How does a small protein grip a surface that is partly polar backbone and partly grease? This site on a DUF5130 family protein from Actinomycetota offers a strand edge with hydrogen-bonding groups, next to a helix rich in alanine, leucine and isoleucine. The binder is an 81-residue minibinder. All structures here are modelled, and all effects on binding are predicted from those models rather than measured.

Target: MLAGDSLTTDDVERIEVTVARERARCGVDFSVYVGALEQGRDTALALHAELGEAADDAVLVAVDPGARSTEIVTGAKARRWVDDRACALAALAMISSLSGGDLVGGICHGLTTLGDQARHPQALHTDQP

Starting binder: SPSRSPSLRIPWPDPEAARALAAKAKAILESGEEEAEVSLEGASREKIESFLRFLRDNLGIDYEIRQEGDEFVVRLRRRPQ

Predicted structure:
């Protein structure tokens, strides 16, 4: 669920549309948090765990503008589709926009990259051992 | 599950540094460039190097930093392998 004073209704909708699109592409539940991560990684892990039964299938993208930091947490089943390299590439895709204050653009770039880098069901022309 | 749910933390460098470094890192990773170099004026060395360590540790991009006046010259190289 989104949290953040710097997000308009349109911003939230744009993020939610992007989340839904990328879930449809790769089967991974993406969750986004914007706000304080008071204990950094530990806060991000707690937010991910709050997804409950869905946590194992979910990737959380948590952005803390005040601390100028981002955390990406990958659920245990989600790791079958989204590995550490995919998360690092998504972080790289986000960083220019986030650093410049474009939270929505950064988050949407990150989500799109996660979807692009996920191990999708392999069609004939993309199926390689 | 939380014990198997890794997190990746990314500190944000200054906007100009982020744009330049991210572009060069992408050239190495996506376009097959073996190395790239960029000069960063007025940037925070601490924030730059924190981000460069992220690139090294997570994306296999090695780096060197040298300071020339008010500029940091950063050289990025794809790790051999």
């Amino acid at each position: 669920m989104l949290a953040g004073d710097s997000l308009t209704t349109d911003d939230v909708e744009r993020i939610e549309v992007t989340v839904a699109r990328e879930r449809a592409r790769c089967g991974v539940d993406f969750s986004v948090y914007v706000g304080a991560l008071e204990q950094g990684r530990d806060t991000a892990l707690a937010l991910h765990a709050e997804l409950g039964e869905a946590a194992d299938d979910a990737v959380l993208v948590a952005v803390d503008p005040g601390a100028r930091s981002t955390e990406i947490v990958t659920g245990a089943k989600a790791r079958r589709w989204v590995d550490d390299r995919a998360c690092a590439l998504a972080a790289l895709a986000m960083i220019s926009s986030l650093s410049g204050g474009d939270l929505v653009g950064g988050i949407c770039h990150g989500l799109t990259t996660l979807g692009d880098q996920a191990r999708h069901p392999q069609a004939l022309h993309t199926d390689q051992p | 599950s939380p014990s198997r749910s890794p997190s990746l933390r990314i500190p944000w460098p200054d906007p100009e540094a982020a744009r330049a470094l991210a572009a060069k890192a992408k050239a190495i990773l996506e376009s097959g460039e073996e190395e790239a170099e960029v000069s960063l004026e007025g940037a925070s060395r601490e924030k730059i190097e924190s981000f460069l360590r992220f690139l090294r540790d997570n994306l296999g991009i090695d780096y060197e930093i040298r300071q020339e006046g008010d500029e940091f010259v950063v050289r990025l190289r794809r790790r051999p392998q």

At the start, binder Leu8 and Ile10 pair backbones with target Ile72 and Thr70. Binder Trp12 lies between the target's strand and helix, and the binder's own two helices rest against that helix. This design is the initial running best. Mutations always refer to the binder.

Variant L8I, W12Y, L29S has far lower predicted affinity than the running best. On the binder's strand, Ile8 loses leucine's backbone bond to target Ile72 and its contact with Cys87 and Ala88. In the following loop, binder Tyr12 still hydrogen-bonds to target Thr70 but no longer reaches Val63 or Pro65. Binder Ser29, in the first helix, gains a backbone bond to target Arg85, which apparently cannot make up for this.

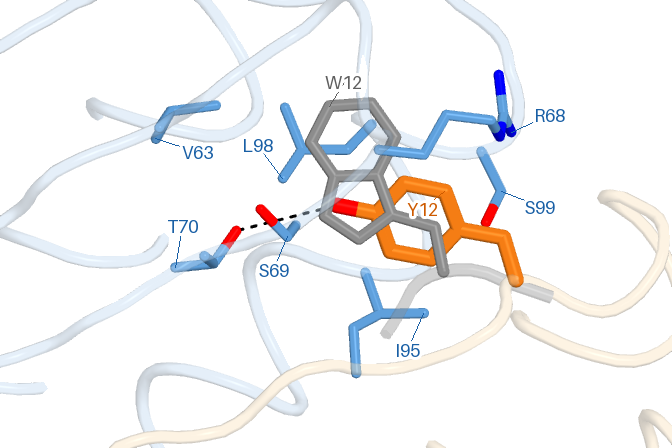
W12Y, with the old side chain in gray, the new one in orange, and target residues including Val63, Thr70 and Ile95 in blue. Only one of the repeated predictions is pictured each time, with dashes for its possible hydrogen bonds; the text counts only contacts that most of the models share.

Consider S7G, L8V and R19K. Predicted affinity is raised, and this becomes the running best. Binder Val8, a β-branched residue suited to strands, keeps the bond to target Ile72 and the contact with Cys87 and Ala88. Binder Gly7 gives up serine's hydrogen bond to target Arg41, while binder Lys19, like the arginine before it, only grazes target Ser96. Elsewhere, binder Ser5, Ile10 and Trp12 pick up target Arg41, Ile95 and Leu103, respectively. The segment may be seated better, but no single mutation can take the credit.

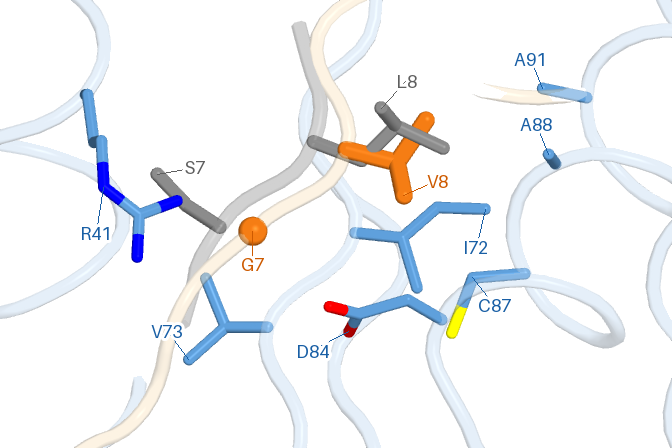
L8V and S7G near target Arg41, Ile72, Cys87 and Ala88.

Let's talk about P15A. It hurts predicted binding. In the binder's first helix, proline rests against target Ser99 and Gly100, whereas alanine keeps only Ser99. Binder Trp12 also loses target Ser99 and Leu103, so the rigid ring may help position the preceding loop.

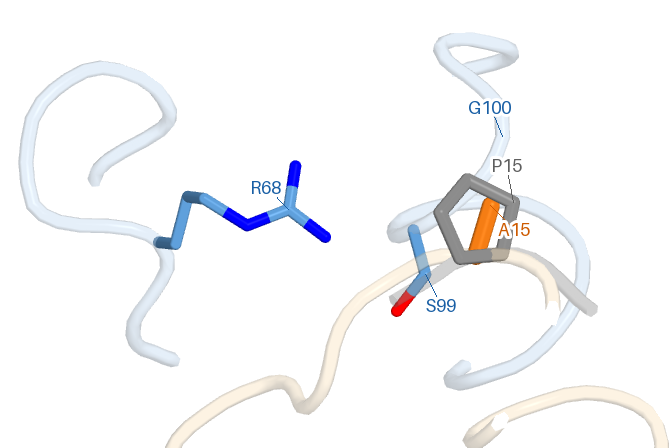
P15A beside target Arg68, Ser99 and Gly100.

With D14N, F51A and L59A, predicted binding deteriorates sharply versus the running best. The binder's loop residue Asp14 is peripheral, but in its second helix Phe51 covers target Ile95, and binder Leu59 covers target Ala88, Leu89 and Leu92. The variant cannot be placed reliably, so its contacts are unknown. Stripping away so much hydrophobic surface is a plausible cause.

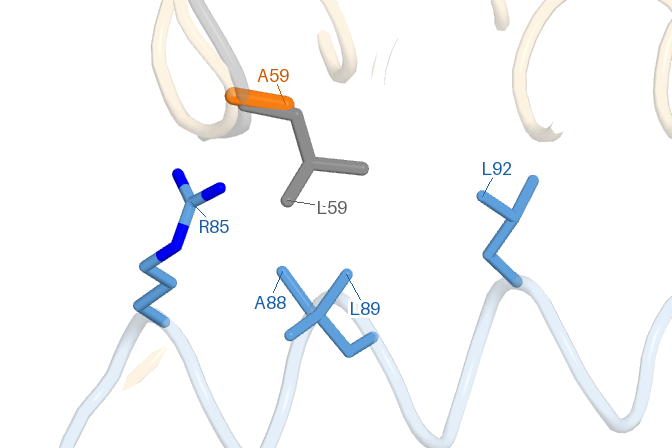
L59A, with the variant laid onto the earlier pose, near target Arg85, Ala88, Leu89 and Leu92.

Variant W12Y, on its own, has far lower computed affinity than the running best. Tyrosine stays against target Arg68, Ser69 and Ile95 but loses Val63, Pro65, Leu98, Ser99 and Leu103, along with the hydrogen bonds to Arg68 and Thr70. A single ring seems unable to fill the pocket that the broader indole spans.

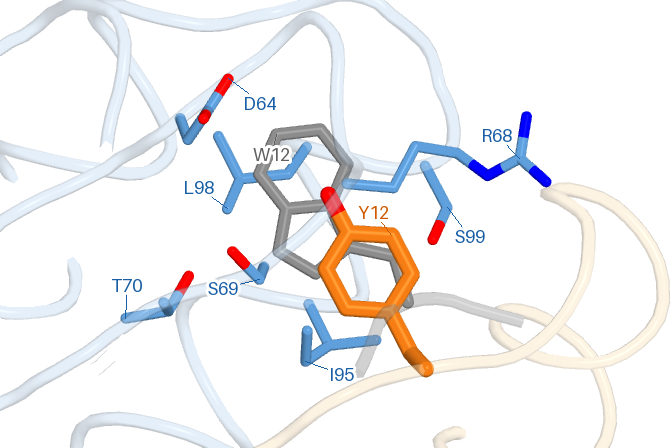
W12Y among target Arg68, Ser69, Thr70, Ile95 and Leu98.

Consider S5Q, W12Y and P15T. Modelled affinity is greatly lowered. In the binder's N-terminal loop, Gln5 drops the backbone bond to target Arg41. Binder Thr15 gains a hydrogen bond to the backbone of target Ser99 but leaves Gly100. Binder Tyr12 again misses target Val63, Pro65 and Leu103, and given its effect alone, it could account for much of the drop.

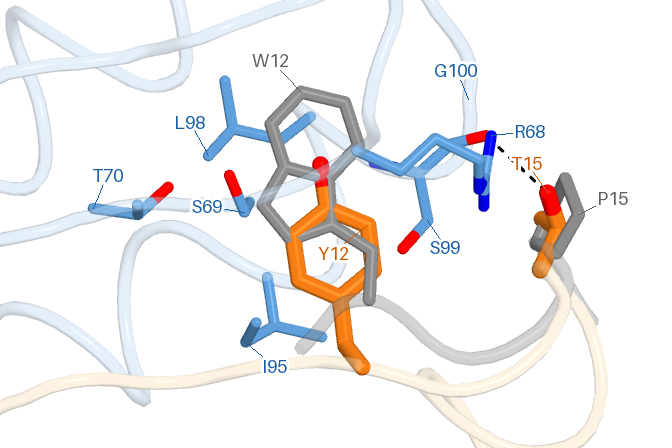
W12Y and P15T with target Arg68, Ile95, Ser99 and Gly100.

Let's talk about F51Y. It badly hurts predicted binding. Either ring lies against target Ile95, but with tyrosine here, binder Trp12 loses target Ser99 and Leu103. The added hydroxyl may be awkward in a nonpolar spot, where it would shed water without finding a replacement partner.

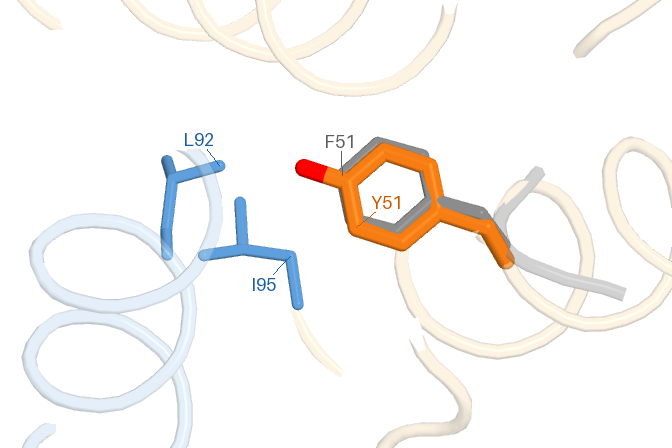
F51Y next to target Leu92 and Ile95.

With P13K, D14F and K19R, computed binding deteriorates versus the running best. Binder Pro13 touches target Ile95, and its backbone bonds to target Arg68 and Ser99. Lysine trades all that for a bond to the backbone of target Ala67. Binder Phe14 finds no lasting partner and Arg19 stays marginal. Binder Trp12 also loses part of its pocket, which suggests a disturbed loop.

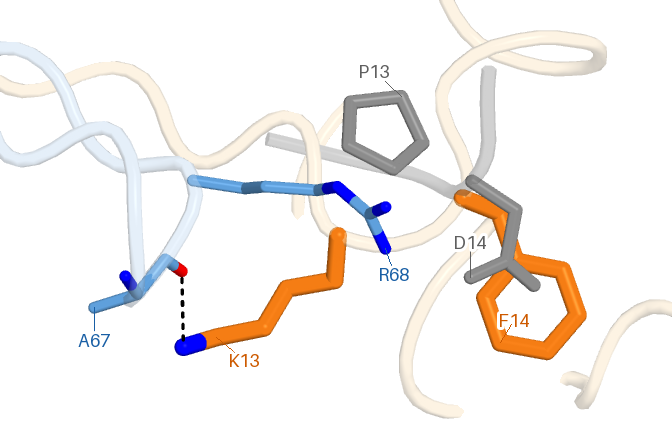
P13K and D14F near target Ala67 and Arg68, with the old binder laid onto the new pose.

Variant G7I has much lower predicted affinity than the running best. Just before the binder's strand, glycine only brushes target Arg41 and Ile72, while isoleucine presses against Arg41, Leu45, Glu71 and Val73. The added contacts don't explain the result. Perhaps this position needs a backbone shape that a branched residue resists.

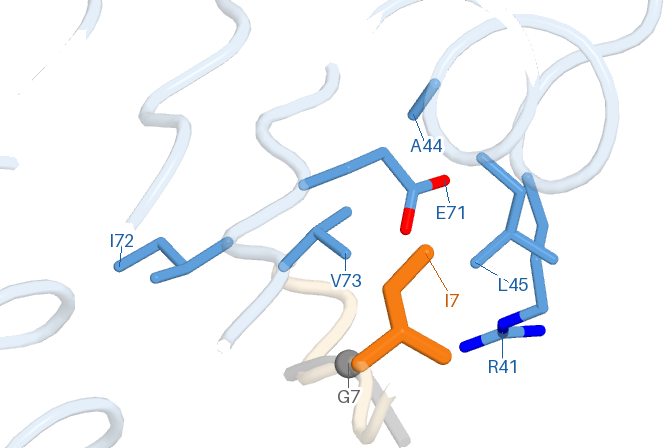
G7I with target Arg41, Leu45, Glu71 and Val73.

Consider P11E, F54M and L59Y. Expected affinity is lowered a great deal. Glu11, on the binder's strand, remains at the fringe like the proline it replaces. In the binder's second helix, Met54 loses phenylalanine's hold on target Ala88 and Ala91, and binder Tyr59 keeps target Ala88 and Leu92 but not Leu89. Alanines leave a low, flat patch on a helix, which an aromatic ring may cover better than a flexible chain.

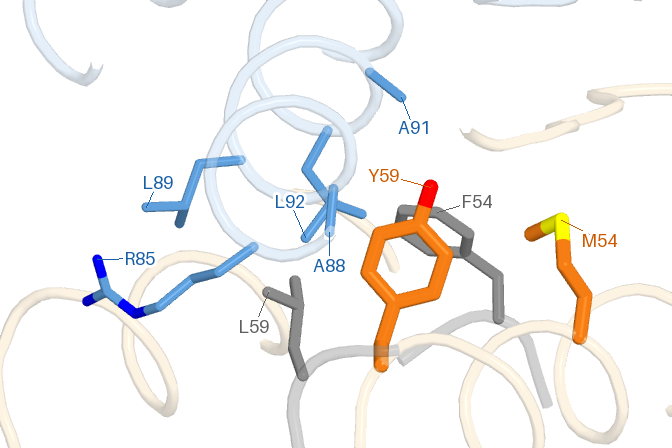
L59Y and F54M facing target Ala88, Leu89, Ala91 and Leu92.

Let's talk about S5A, L29I and L59V. Together they hurt predicted binding. Binder Ala5 retains the backbone bond to target Arg41 and adds contact with Leu45, while binder Ile29 stays marginal. Binder Val59 gains a backbone bond to target Arg85 but gives up Ala88, Leu89 and Leu92. Valine may be too short, though its effect isn't isolated.

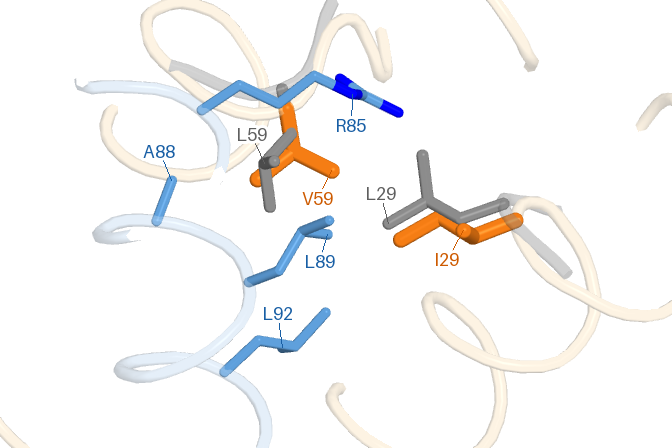
L59V and L29I with target Arg85, Ala88, Leu89 and Leu92.

With R4S, predicted binding holds steady versus the running best. Arginine in the binder's N-terminal loop hardly reaches target Thr74, and serine has no persistent contact. Binder Ser5 gains a hydrogen bond to target Arg41 without evident benefit, and the mutation is not carried forward.

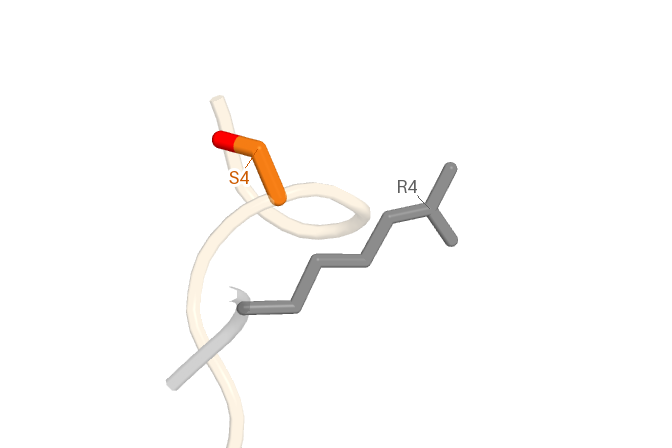
R4S, with the old binder laid onto the new pose and no target residue close enough to draw.

Variant K19L has lower computed affinity than the running best. Both side chains only skim target Ser96, so the contacts offer no explanation. A probably exposed position on the binder's first helix may simply suit a charged residue better than a greasy one.

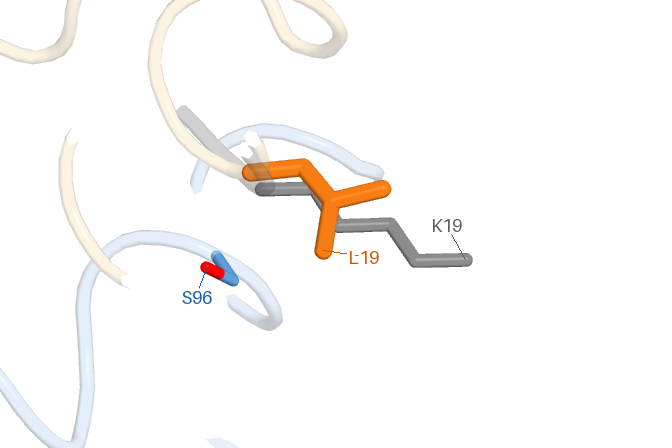
K19L near target Ser96.

Consider L29F. Predicted affinity is lowered. From the binder's first helix, phenylalanine reaches target Arg85 and Leu89, which leucine scarcely meets. However, binder Leu59 loses target Leu92, so the larger ring may win its contacts by crowding a useful neighbour.

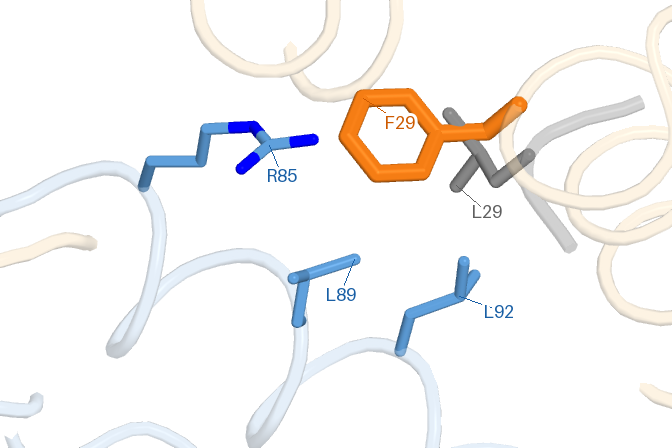
L29F beside target Arg85, Leu89 and Leu92.

Let's talk about P11S. It helps predicted binding and joins the running best. Like proline, serine makes only glancing contact around target Arg68 and Ile95, but binder Phe51 now also meets target Leu92. The benefit is probably indirect: removing proline's constraint between binder Ile10 and Trp12 may let the strand settle more comfortably.

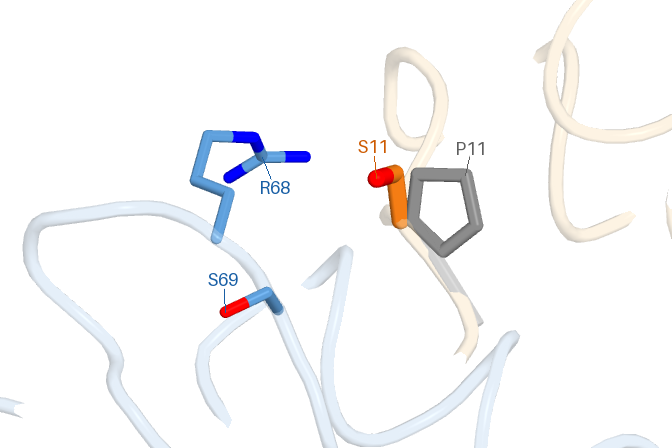
P11S near target Arg68 and Ser69.

With I10F, A18T and F51L, modelled binding deteriorates steeply versus the new running best. Binder Phe10 keeps isoleucine's contacts, and Thr18 in the binder's first helix closes in on target Ile95 and Ser99. But binder Leu51 largely lets go of target Leu92 and Ile95, and binder Trp12 loses target Pro65 and the bond to Thr70. Redistributing bulk around target Ile95 seems to spoil the fit.

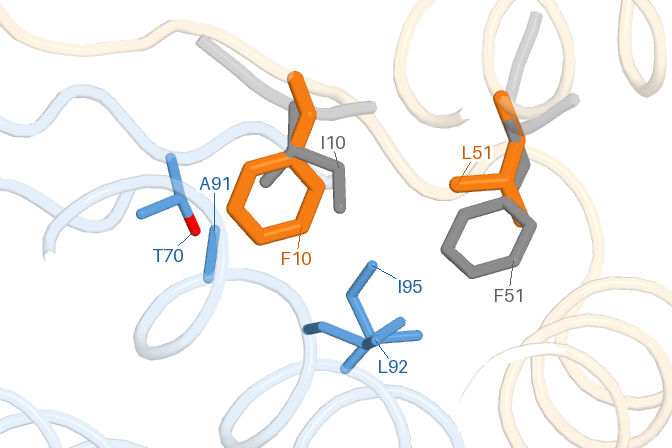
I10F and F51L with target Thr70, Ala91, Leu92 and Ile95.

Variant R9L, F54Y, L55Y has far lower predicted affinity than the running best. R9L removes the charge behind the binder strand's salt bridge to target Glu71. F54Y adds a hydroxyl to the ring covering target Ala88 and Ala91, and L55Y enlarges a residue with little contact at target Leu92. No trustworthy arrangement of the complex emerges, so any of these could be responsible.

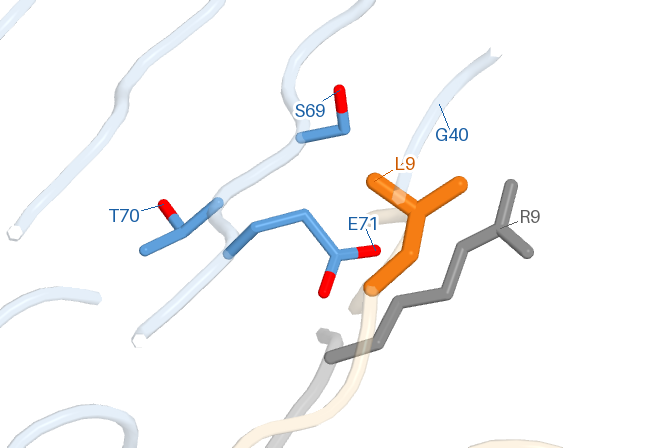
R9L near target Gly40, Ser69, Thr70 and Glu71.

Consider F51Y again, now in a binder carrying Ser11. Predicted affinity is greatly lowered. Tyrosine keeps target Ile95 but loses phenylalanine's contact with Leu92. The same outcome in two backgrounds supports the inference that this spot has little tolerance for a hydroxyl.

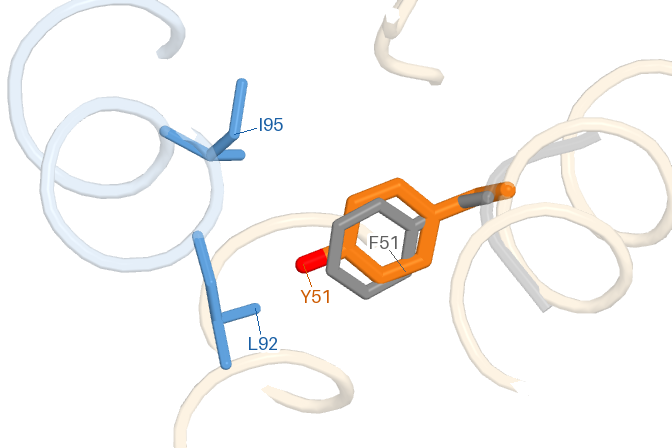
F51Y with target Leu92 and Ile95.

Let's talk about P6I, A18L and A22K. They severely hurt predicted binding, and the binder shifts on the target. In its N-terminal loop, Ile6 leaves target Arg41 and Arg79 and takes over the backbone bond to Ile72 from binder Val8. In the binder's first helix, two formerly marginal positions engage: Leu18 meets target Ile95, and Lys22 hydrogen-bonds to target Ser96 and the backbone of Leu92. The strand appears to slip out of register, which may outweigh those gains.

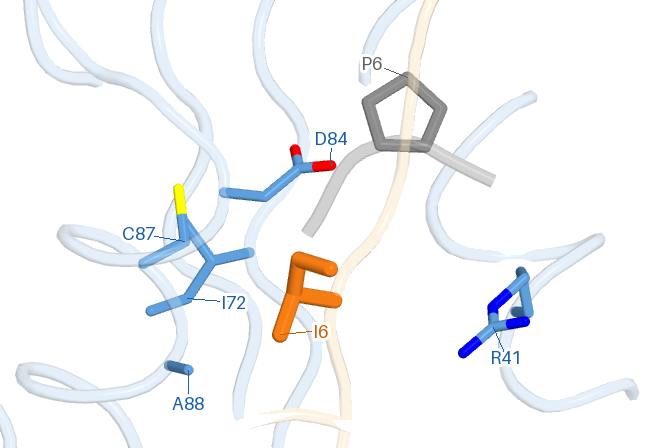
P6I near target Arg41, Ile72, Asp84, Cys87 and Ala88, with the old binder laid onto the new pose.

The best design overall carries S7G, L8V, P11S and R19K. It is predicted to bind far better than the starting design, and its interface is modelled with confidence.

Final binder: SPSRSPGVRISWPDPEAAKALAAKAKAILESGEEEAEVSLEGASREKIESFLRFLRDNLGIDYEIRQEGDEFVVRLRRRPQ

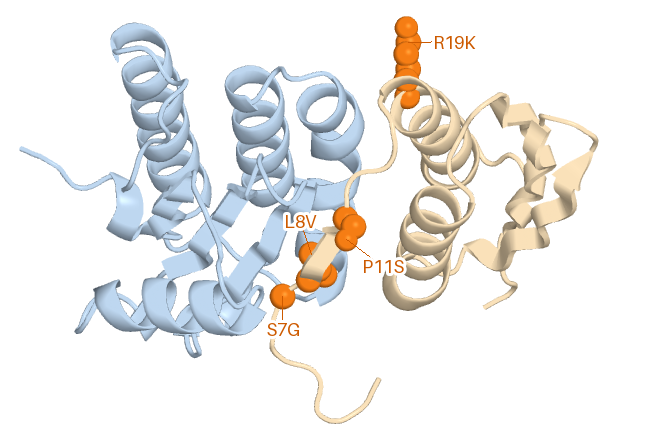
The final complex, with the target in pale blue, the binder in pale orange, and side chains that differ from the start as orange spheres.

For this target, the predictions favor a binder strand held in register, with Val8 and Ile10 pairing to target Ile72 and Thr70 while their branched side chains meet the target's helix. Binder Arg9 supplies a positive charge for target Glu71. Around that strand, the binder does best with glycine at 7, serine rather than proline at 11, and a pocket-filling tryptophan at 12, followed by prolines at 13 and 15. Along the target's helix from Ala88 to Ile95, the favored cover is nonpolar and comes from binder Phe51, Phe54 and Leu59.

In the binder, the predictions argue most directly against tyrosine at 12 or 51 and isoleucine at 7, and less strongly against alanine at 15, leucine at 19 and phenylalanine at 29. Replacing binder Pro6, Arg9, Pro13, Phe54 or Leu59 also looks risky, although that evidence comes only from combined mutations. Extra bulk deserves caution even when it adds contacts, since predicted binding can still fall.